This site on a peptidyl-prolyl cis-trans isomerase poses a mixed chemical problem. Aromatic and aliphatic side chains lie beside charged ones and a glycine-rich loop, so a binder has to cover greasy surface while accommodating the polar groups around it. Here the binder is a nanobody. All structures and binding changes come from computational predictions, not measurements.

Target sequence: MATTTPSGLQIDDVQTGSGAEAKAGRSVQVHYTGWLHDPKAPNGRGQKFDSSKDRNDPFEFSLGAGMVIRGWDEGVQGMKEGGVRVLTIPAELGYGARGAGGVIPPNATLVFEVELLKA

Starting nanobody: QVQLQESGGGLVQAGGSLRLSCTASGRTISRYTIGWFRQAPGKDREFVAAISRIGDSTDNAGSVKGRFTISRDNAKNTVYLQMNSLKPEDTAVYYCAASKFFYALEEKQFGYWGQGTQVTVSS

A model of the two together, with the target as the first chain:
Amino acid sequence: MATTTPSGLQIDDVQTGSGAEAKAGRSVQVHYTGWLHDPKAPNGRGQKFDSSKDRNDPFEFSLGAGMVIRGWDEGVQGMKEGGVRVLTIPAELGYGARGAGGVIPPNATLVFEVELLKA
Amino acid sequence: QVQLQESGGGLVQAGGSLRLSCTASGRTISRYTIGWFRQAPGKDREFVAAISRIGDSTDNAGSVKGRFTISRDNAKNTVYLQMNSLKPEDTAVYYCAASKFFYALEEKQFGYWGQGTQVTVSS
């Protein structure tokens, strides 16, 4: 069941993990797939723009450090290893009015599926 | 881990051109968004240009727009920064950096850095 945080981030814990918990200040490793949000698409998943699974290349980052969009820094916290979250990220927590490199249009809402591999 | 080596720096007169190269080893450069940053003495390191991992779209800092062009040659595992119409204020150490994000413009988004190459533009 999806919940919406005060920031407007929507979090759906598709699978609860059982290992170490992702905490701000720690390095984490994830697999992810990102889509542009489309309310008419199944589960809001419009056009896919990126996936670490397609490259078999897990992504590592310092959680809470601003290395990723704010929706990730908020939404990955509290995941446990083996868990899967779907994050629906409003533009202000993503790439805002500017968008990203012609791939993310201005003011886009994003959907990410994030699997926590290591925390 | 990707390792990056810059080359092509040097001394050039104002109005001249240089092409910097950033060659990757250990990993294929196409897996990364590549950015160029520069740092003049006594100043913070600043963004210059980036080329996205996806679609090869590019972004330039306003101060170099129209003068610098970033490009990628995956067969040579190399990203280039063509610098035209150089000005004395372009004098800096230029750093190549790599990010796994498809889109990155801020220094903290880049996890892998080269050693830098000096560019000096004389008047």

Residues are numbered sequentially along each chain, not by an antibody scheme. The starting nanobody is the first running best.

## Design 1: R53W

Binder Arg53, in CDR2, forms a salt bridge with target Asp50 but sits near the like charge of target Arg55. R53W is worth a look, because it is predicted to improve binding, and it becomes the running best.

Trp53 hydrogen-bonds to Asp50 and packs against both target residues, probably replacing repulsion with useful contact. Elsewhere, binder Phe101 gains target Ile69, while binder Lys100 loses its salt bridge to target Asp57.

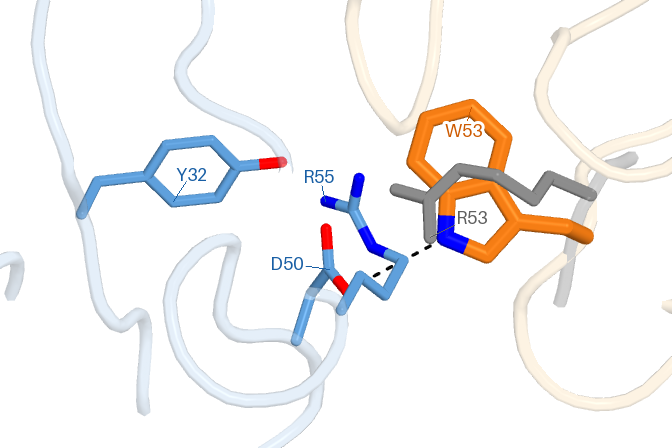
R53W beside target Tyr32, Asp50 and Arg55, with the old side chain gray, the new one orange and target residues blue. Only one of the repeated predictions is pictured each time, with dashes for its possible hydrogen bonds; a bond that most other predictions lack is treated as absent in the text.

## Design 2: W53Y/F102L

This design changes the new Trp53 and CDR3's Phe102, which rests against target Phe49, Tyr95 and Phe112. The modelled interface for W53Y/F102L is likely far worse than that of the running best.

Tyr53 hydrogen-bonds to target Asp50 and Arg55, but Leu102 keeps only Phe49 of the three aromatic partners. Lost ring packing is a plausible cause, though neither mutation is tested alone.

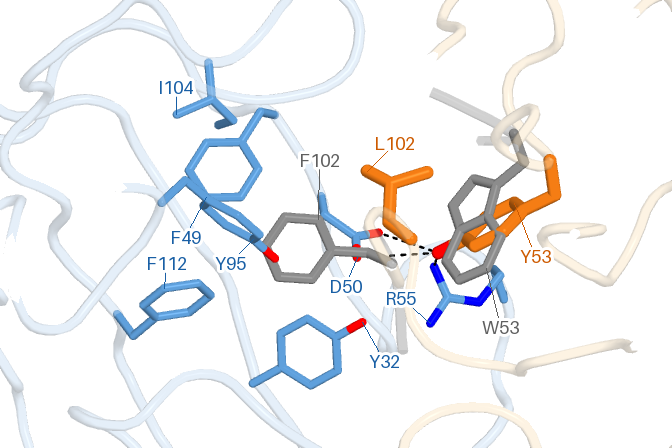
W53Y/F102L with target Phe49, Asp50, Arg55, Tyr95 and Phe112.

## Design 3: F101M

Binder Phe101, in CDR3, contacts target Phe59, Val68, Ile69 and Trp72. According to the prediction, the F101M variant binds far worse than the running best.

Met101 retains only Val68. Hydrophobicity alone seems insufficient here: a thin, flexible chain apparently cannot span the patch as a broad ring does.

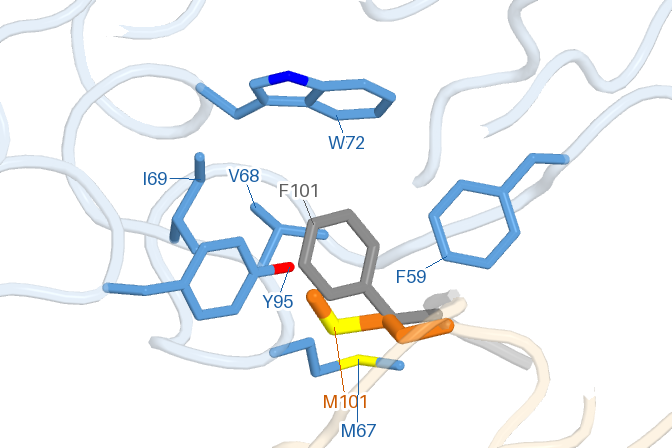
F101M with target Phe59, Val68, Ile69 and Trp72.

## Design 4: R31K/F102I/Y103F/L105V

Arg31, in CDR1, forms a salt bridge with target Asp57. In CDR3, next to Phe102, Tyr103 lies against target Tyr95, Ala100 and Gly101, and Leu105 against target Tyr95 and Arg98. If the binder takes on R31K/F102I/Y103F/L105V, its engagement is expected to be greatly impaired.

Phe103 adds target Val103 and Ile104, but Lys31 loses the salt bridge, Ile102 trades its aromatic neighbours for target Asp50, and Val105 only grazes Arg98. The losses presumably outweigh the gain.

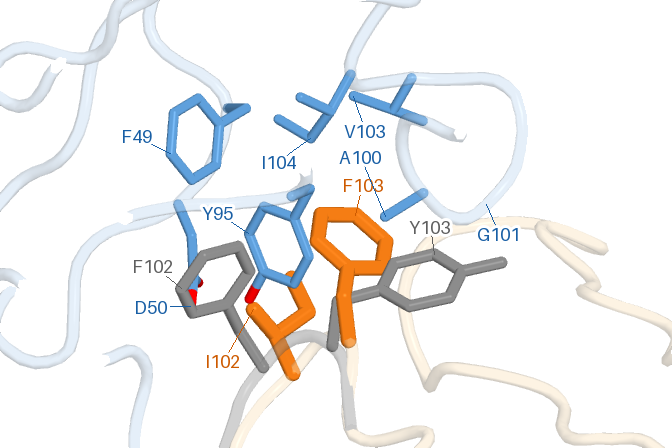
F102I/Y103F with target Phe49, Asp50, Tyr95, Val103 and Ile104.

## Design 5: F101H/Y103T/L105V/Q109L

These CDR3 mutations replace the Phe101 ring, two partners of target Tyr95, and Gln109, which touches target Met67. The combination merits a look because it is predicted to impair binding severely.

No reliable bound arrangement emerges, so contacts cannot explain the result.

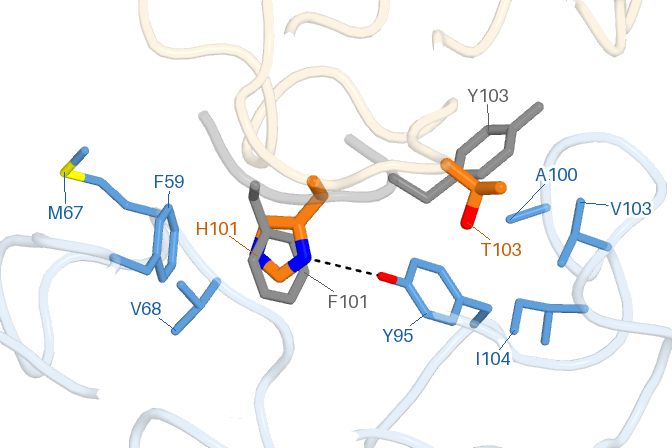
F101H/Y103T with target Phe59, Val68, Tyr95 and Ala100.

## Design 6: Y103W

Binder Tyr103 makes a backbone hydrogen bond to target Tyr95 as well as packing against it. For Y103W, the computed interface is likely much poorer than that of the running best.

Trp103 keeps that bond and the contacts with target Ala100 and Gly101, but no longer packs against Tyr95. The larger ring may fit poorly along this loop.

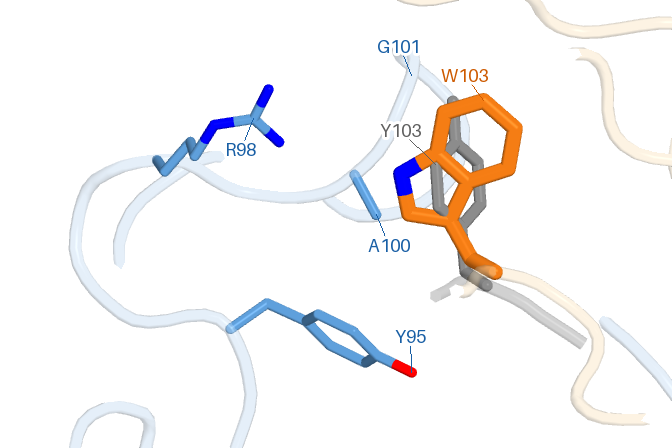
Y103W with target Tyr95, Arg98, Ala100 and Gly101.

## Design 7: Y103N/K108R

Binder Tyr103 now changes along with CDR3's Lys108, which only brushes target Ala65, Gly66 and Met67. The prediction has Y103N/K108R binding far worse than the running best.

Its placement on the target is uncertain. A small polar asparagine may sacrifice the tyrosine's packing, but the two effects cannot be separated.

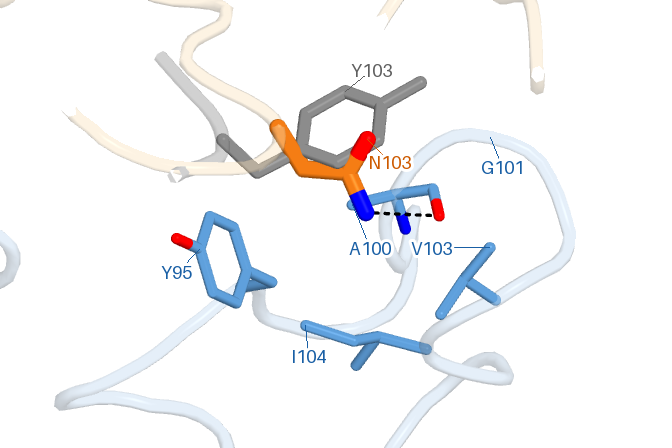
Y103N with target Tyr95, Ala100 and Gly101.

## Design 8: I54P/S57I/T58R/F102Y

In CDR2, Ile54 contacts target Phe49, Asp50 and Val103, while Ser57 and, faintly, Thr58 meet target Gly101. Binder Phe102 sits among the target's aromatic rings. With I54P/S57I/T58R/F102Y, predicted engagement will likely be much weaker.

The model settles on no trustworthy complex. Proline could distort CDR2, or the added hydroxyl could be awkward among those rings.

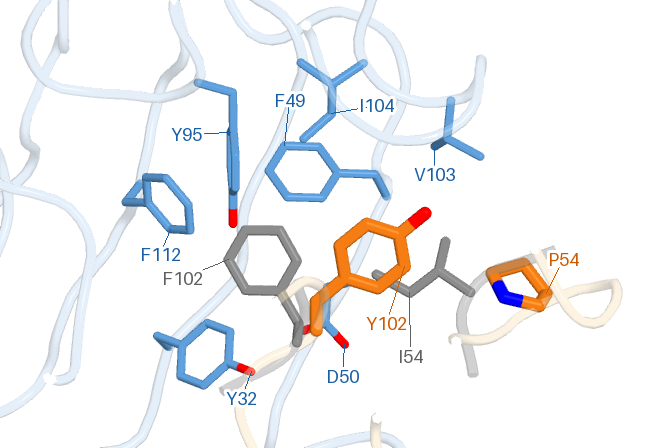
I54P/F102Y with target Phe49, Asp50, Val103 and Phe112.

## Design 9: T58K/F101P/Y103W/L105Y

This set alters the binder's peripheral Thr58, Phe101 on the hydrophobic patch, and Tyr103 and Leu105 against target Tyr95. It deserves attention because it is predicted to weaken binding greatly.

There is no dependable structure to inspect, although Y103W and another replacement of Phe101 each fare badly alone.

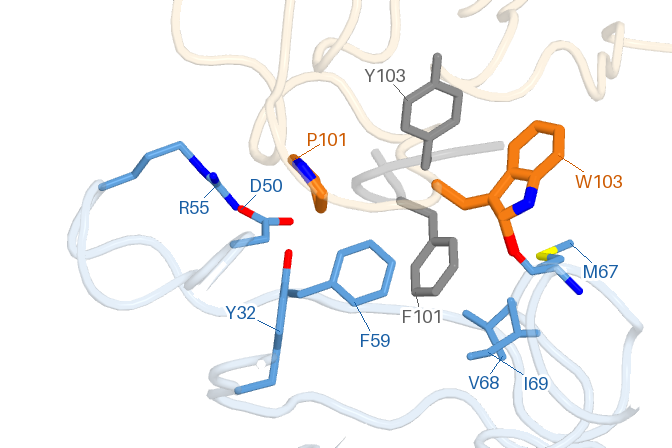
F101P/Y103W with target Phe59, Met67, Val68 and Ile69.

## Design 10: R31L/L105G

Binder Arg31 pairs with target Asp57, and binder Leu105 leans on target Tyr95 and Arg98. The predicted interface for R31L/L105G is likely far inferior to that of the running best.

The binding geometry is unresolved. Leucine cannot form a salt bridge and glycine has no side chain to pack, so either mutation could be responsible.

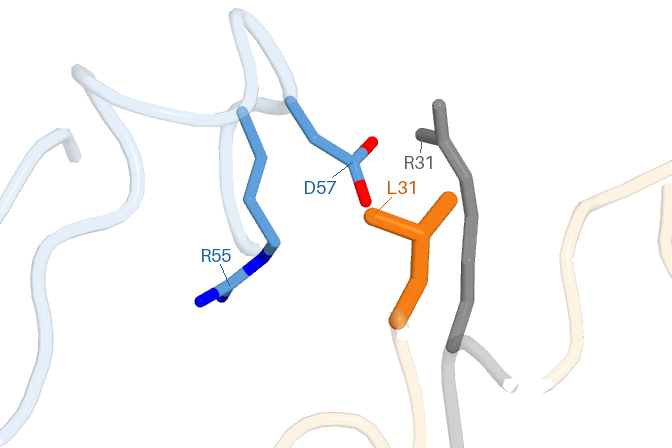
R31L with target Arg55 and Asp57.

## Design 11: R31N/D59Y/F101L/Y103D

Besides binder Arg31, Phe101 and Tyr103, this design changes CDR2's Asp59, which forms a salt bridge with target Arg98, touches target Ala100 and hydrogen-bonds to the target's Gly101 backbone. According to the prediction, the variant binds much worse than the running best.

It cannot be placed with confidence. Removing the binder's half of two salt bridges, plus two rings, may simply cost too much.

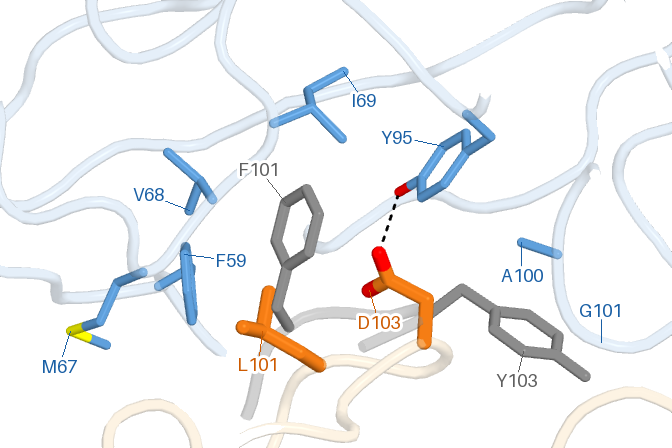
F101L/Y103D with target Phe59, Ile69, Tyr95 and Gly101.

## Design 12: T28S/S57F/Y103I/K108R

Thr28, in CDR1, has no lasting target contact. Binder Ser57 and Tyr103 both meet target Gly101, and binder Lys108 skims the loop around target Gly66. If the binder takes on T28S/S57F/Y103I/K108R, its engagement is expected to be enhanced. All four join R53W in the running best.

Phe57 covers target Ala100 and Gly101, Arg108 settles against Gly66, and Ser28 still has no steady partner. Ile103 keeps the backbone bond and packing with target Tyr95 and reaches target Val103 and Ile104. Better nonpolar coverage of this loop may explain the gain, but no single mutation can claim it.

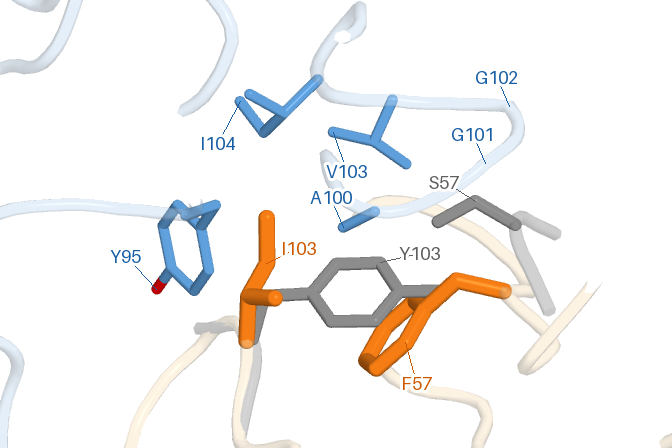
S57F/Y103I with target Tyr95, Ala100, Gly101, Val103 and Ile104.

## Design 13: I54V/G55R

In CDR2, Ile54 touches target Phe49, Asp50 and Val103, while Gly55 hardly reaches that valine. I54V/G55R is worth a look, because it is predicted to strengthen binding, and both mutations are carried forward.

Val54 gives up Phe49, and the binder's new Arg55 remains marginal. Binder Asp59 regains a hydrogen bond to the target's Gly101 backbone, lost in the previous design, and binder Leu105 picks up target Ala100. The mutated residues' own contacts do not explain the benefit, which may be indirect.

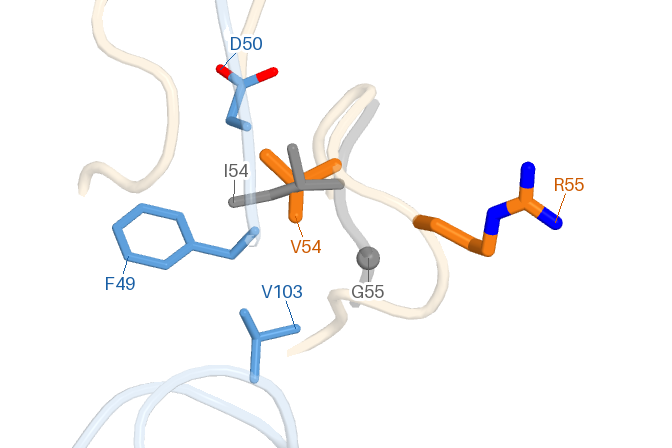
I54V/G55R with target Phe49, Asp50 and Val103.

## Design 14: D59E/F102Q/R108L/Q109M

Binder Asp59 pairs with target Arg98, and binder Phe102 now contacts target Tyr32, Phe49 and Phe112. Binder Arg108 and Gln109 meet target Gly66 and Met67, respectively. With these four mutations, the modelled interface is likely far worse than that of the running best.

Glu59 loses the salt bridge despite keeping its charge, and Gln102 and Leu108 make only glancing contact. Met109 finds target Val68, Ile69 and Tyr95, apparently too little compensation.

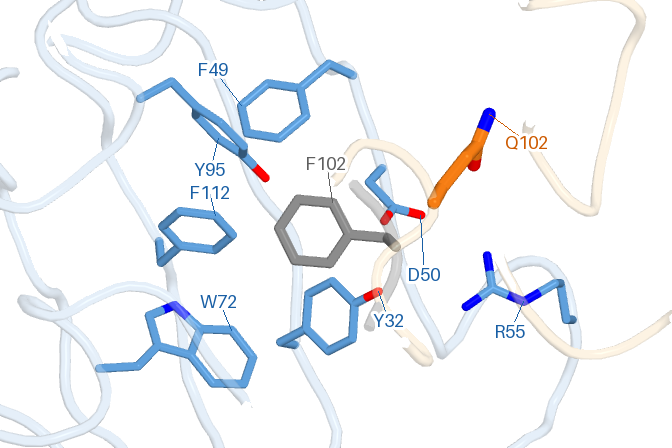
F102Q with target Tyr32, Phe49, Asp50 and Phe112.

## Design 15: F57Y/I103T

Binder Phe57 covers target Ala100, Gly101 and Val103, while binder Ile103 contacts target Tyr95, Val103 and Ile104. The F57Y/I103T variant is predicted to bind far worse than the running best.

Tyr57 keeps the same partners. Thr103 hydrogen-bonds to Tyr95 but loses both aliphatic partners, and binder Phe102 and Leu105 also shed contacts. This suggests, without isolating it, that threonine is too small or polar here.

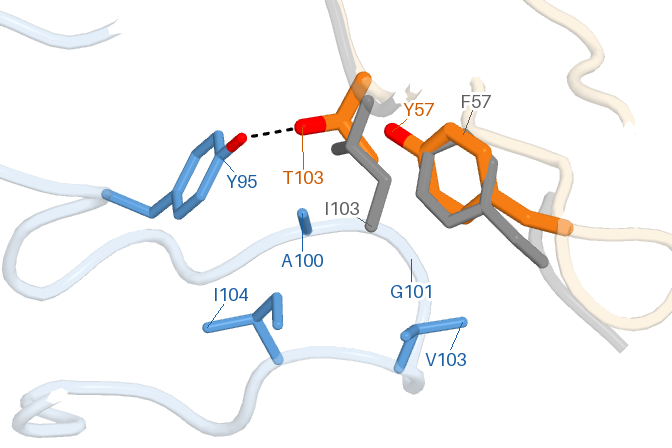
F57Y/I103T with target Tyr95, Ala100, Val103 and Ile104.

## Design 16: I103P/R108L

Binder Ile103 makes the backbone hydrogen bond to target Tyr95, and binder Arg108 rests on target Gly66. Should the binder adopt I103P/R108L, its engagement is expected to suffer greatly.

No convincing bound structure results. Proline lacks an amide hydrogen and restricts the backbone, which could disrupt that bond or reshape CDR3.

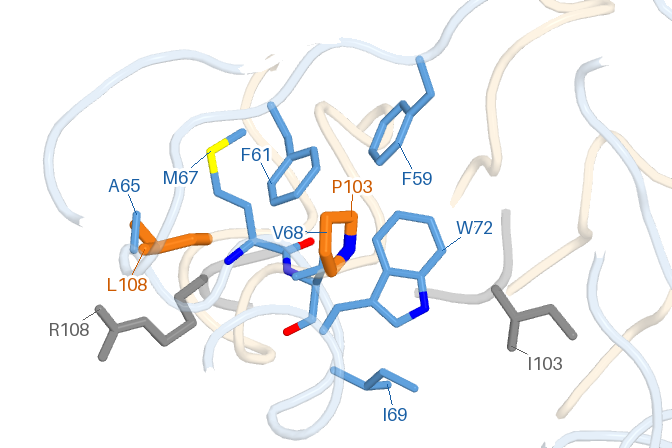
I103P/R108L laid onto the earlier design's pose, with target Phe59, Ala65, Met67 and Val68.

## What the predictions favor

The overall best is design 13, which carries T28S/R53W/I54V/G55R/S57F/Y103I/K108R. Its interface is modelled with confidence, and it is predicted to bind far better than the starting nanobody.

Final sequence: QVQLQESGGGLVQAGGSLRLSCTASGRSISRYTIGWFRQAPGKDREFVAAISWVRDFTDNAGSVKGRFTISRDNAKNTVYLQMNSLKPEDTAVYYCAASKFFIALEERQFGYWGQGTQVTVSS

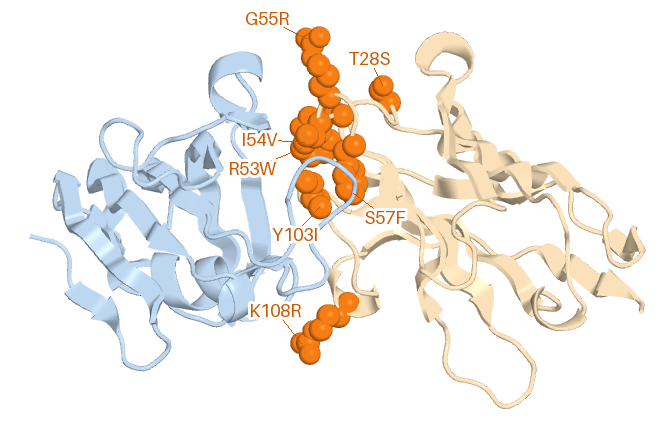
The final complex, with the target pale blue, the binder pale orange and side chains that differ from the start as orange spheres.

The predictions favor a hydrophobic CDR3 core: Phe101 against target Phe59, Val68, Ile69 and Trp72, and Phe102 against target Tyr32, Phe49 and Phe112. Binder Ile103, Leu105 and Phe57 supply nonpolar cover from target Tyr95 to Ile104, though their support, like that for Phe102, comes from combined mutations. Around this core, the predictions favor tryptophan over arginine at binder position 53, beside the target's mixed charges, and salt bridges from binder Arg31 and Asp59 to target Asp57 and Arg98.

The clearest things to avoid in the binder are methionine at 101 and tryptophan at 103, each unfavorable alone. Designs that replace Phe102, put a small polar residue at 103, introduce proline into the contact loops or give up either of those salt bridges are also all predicted to bind much worse.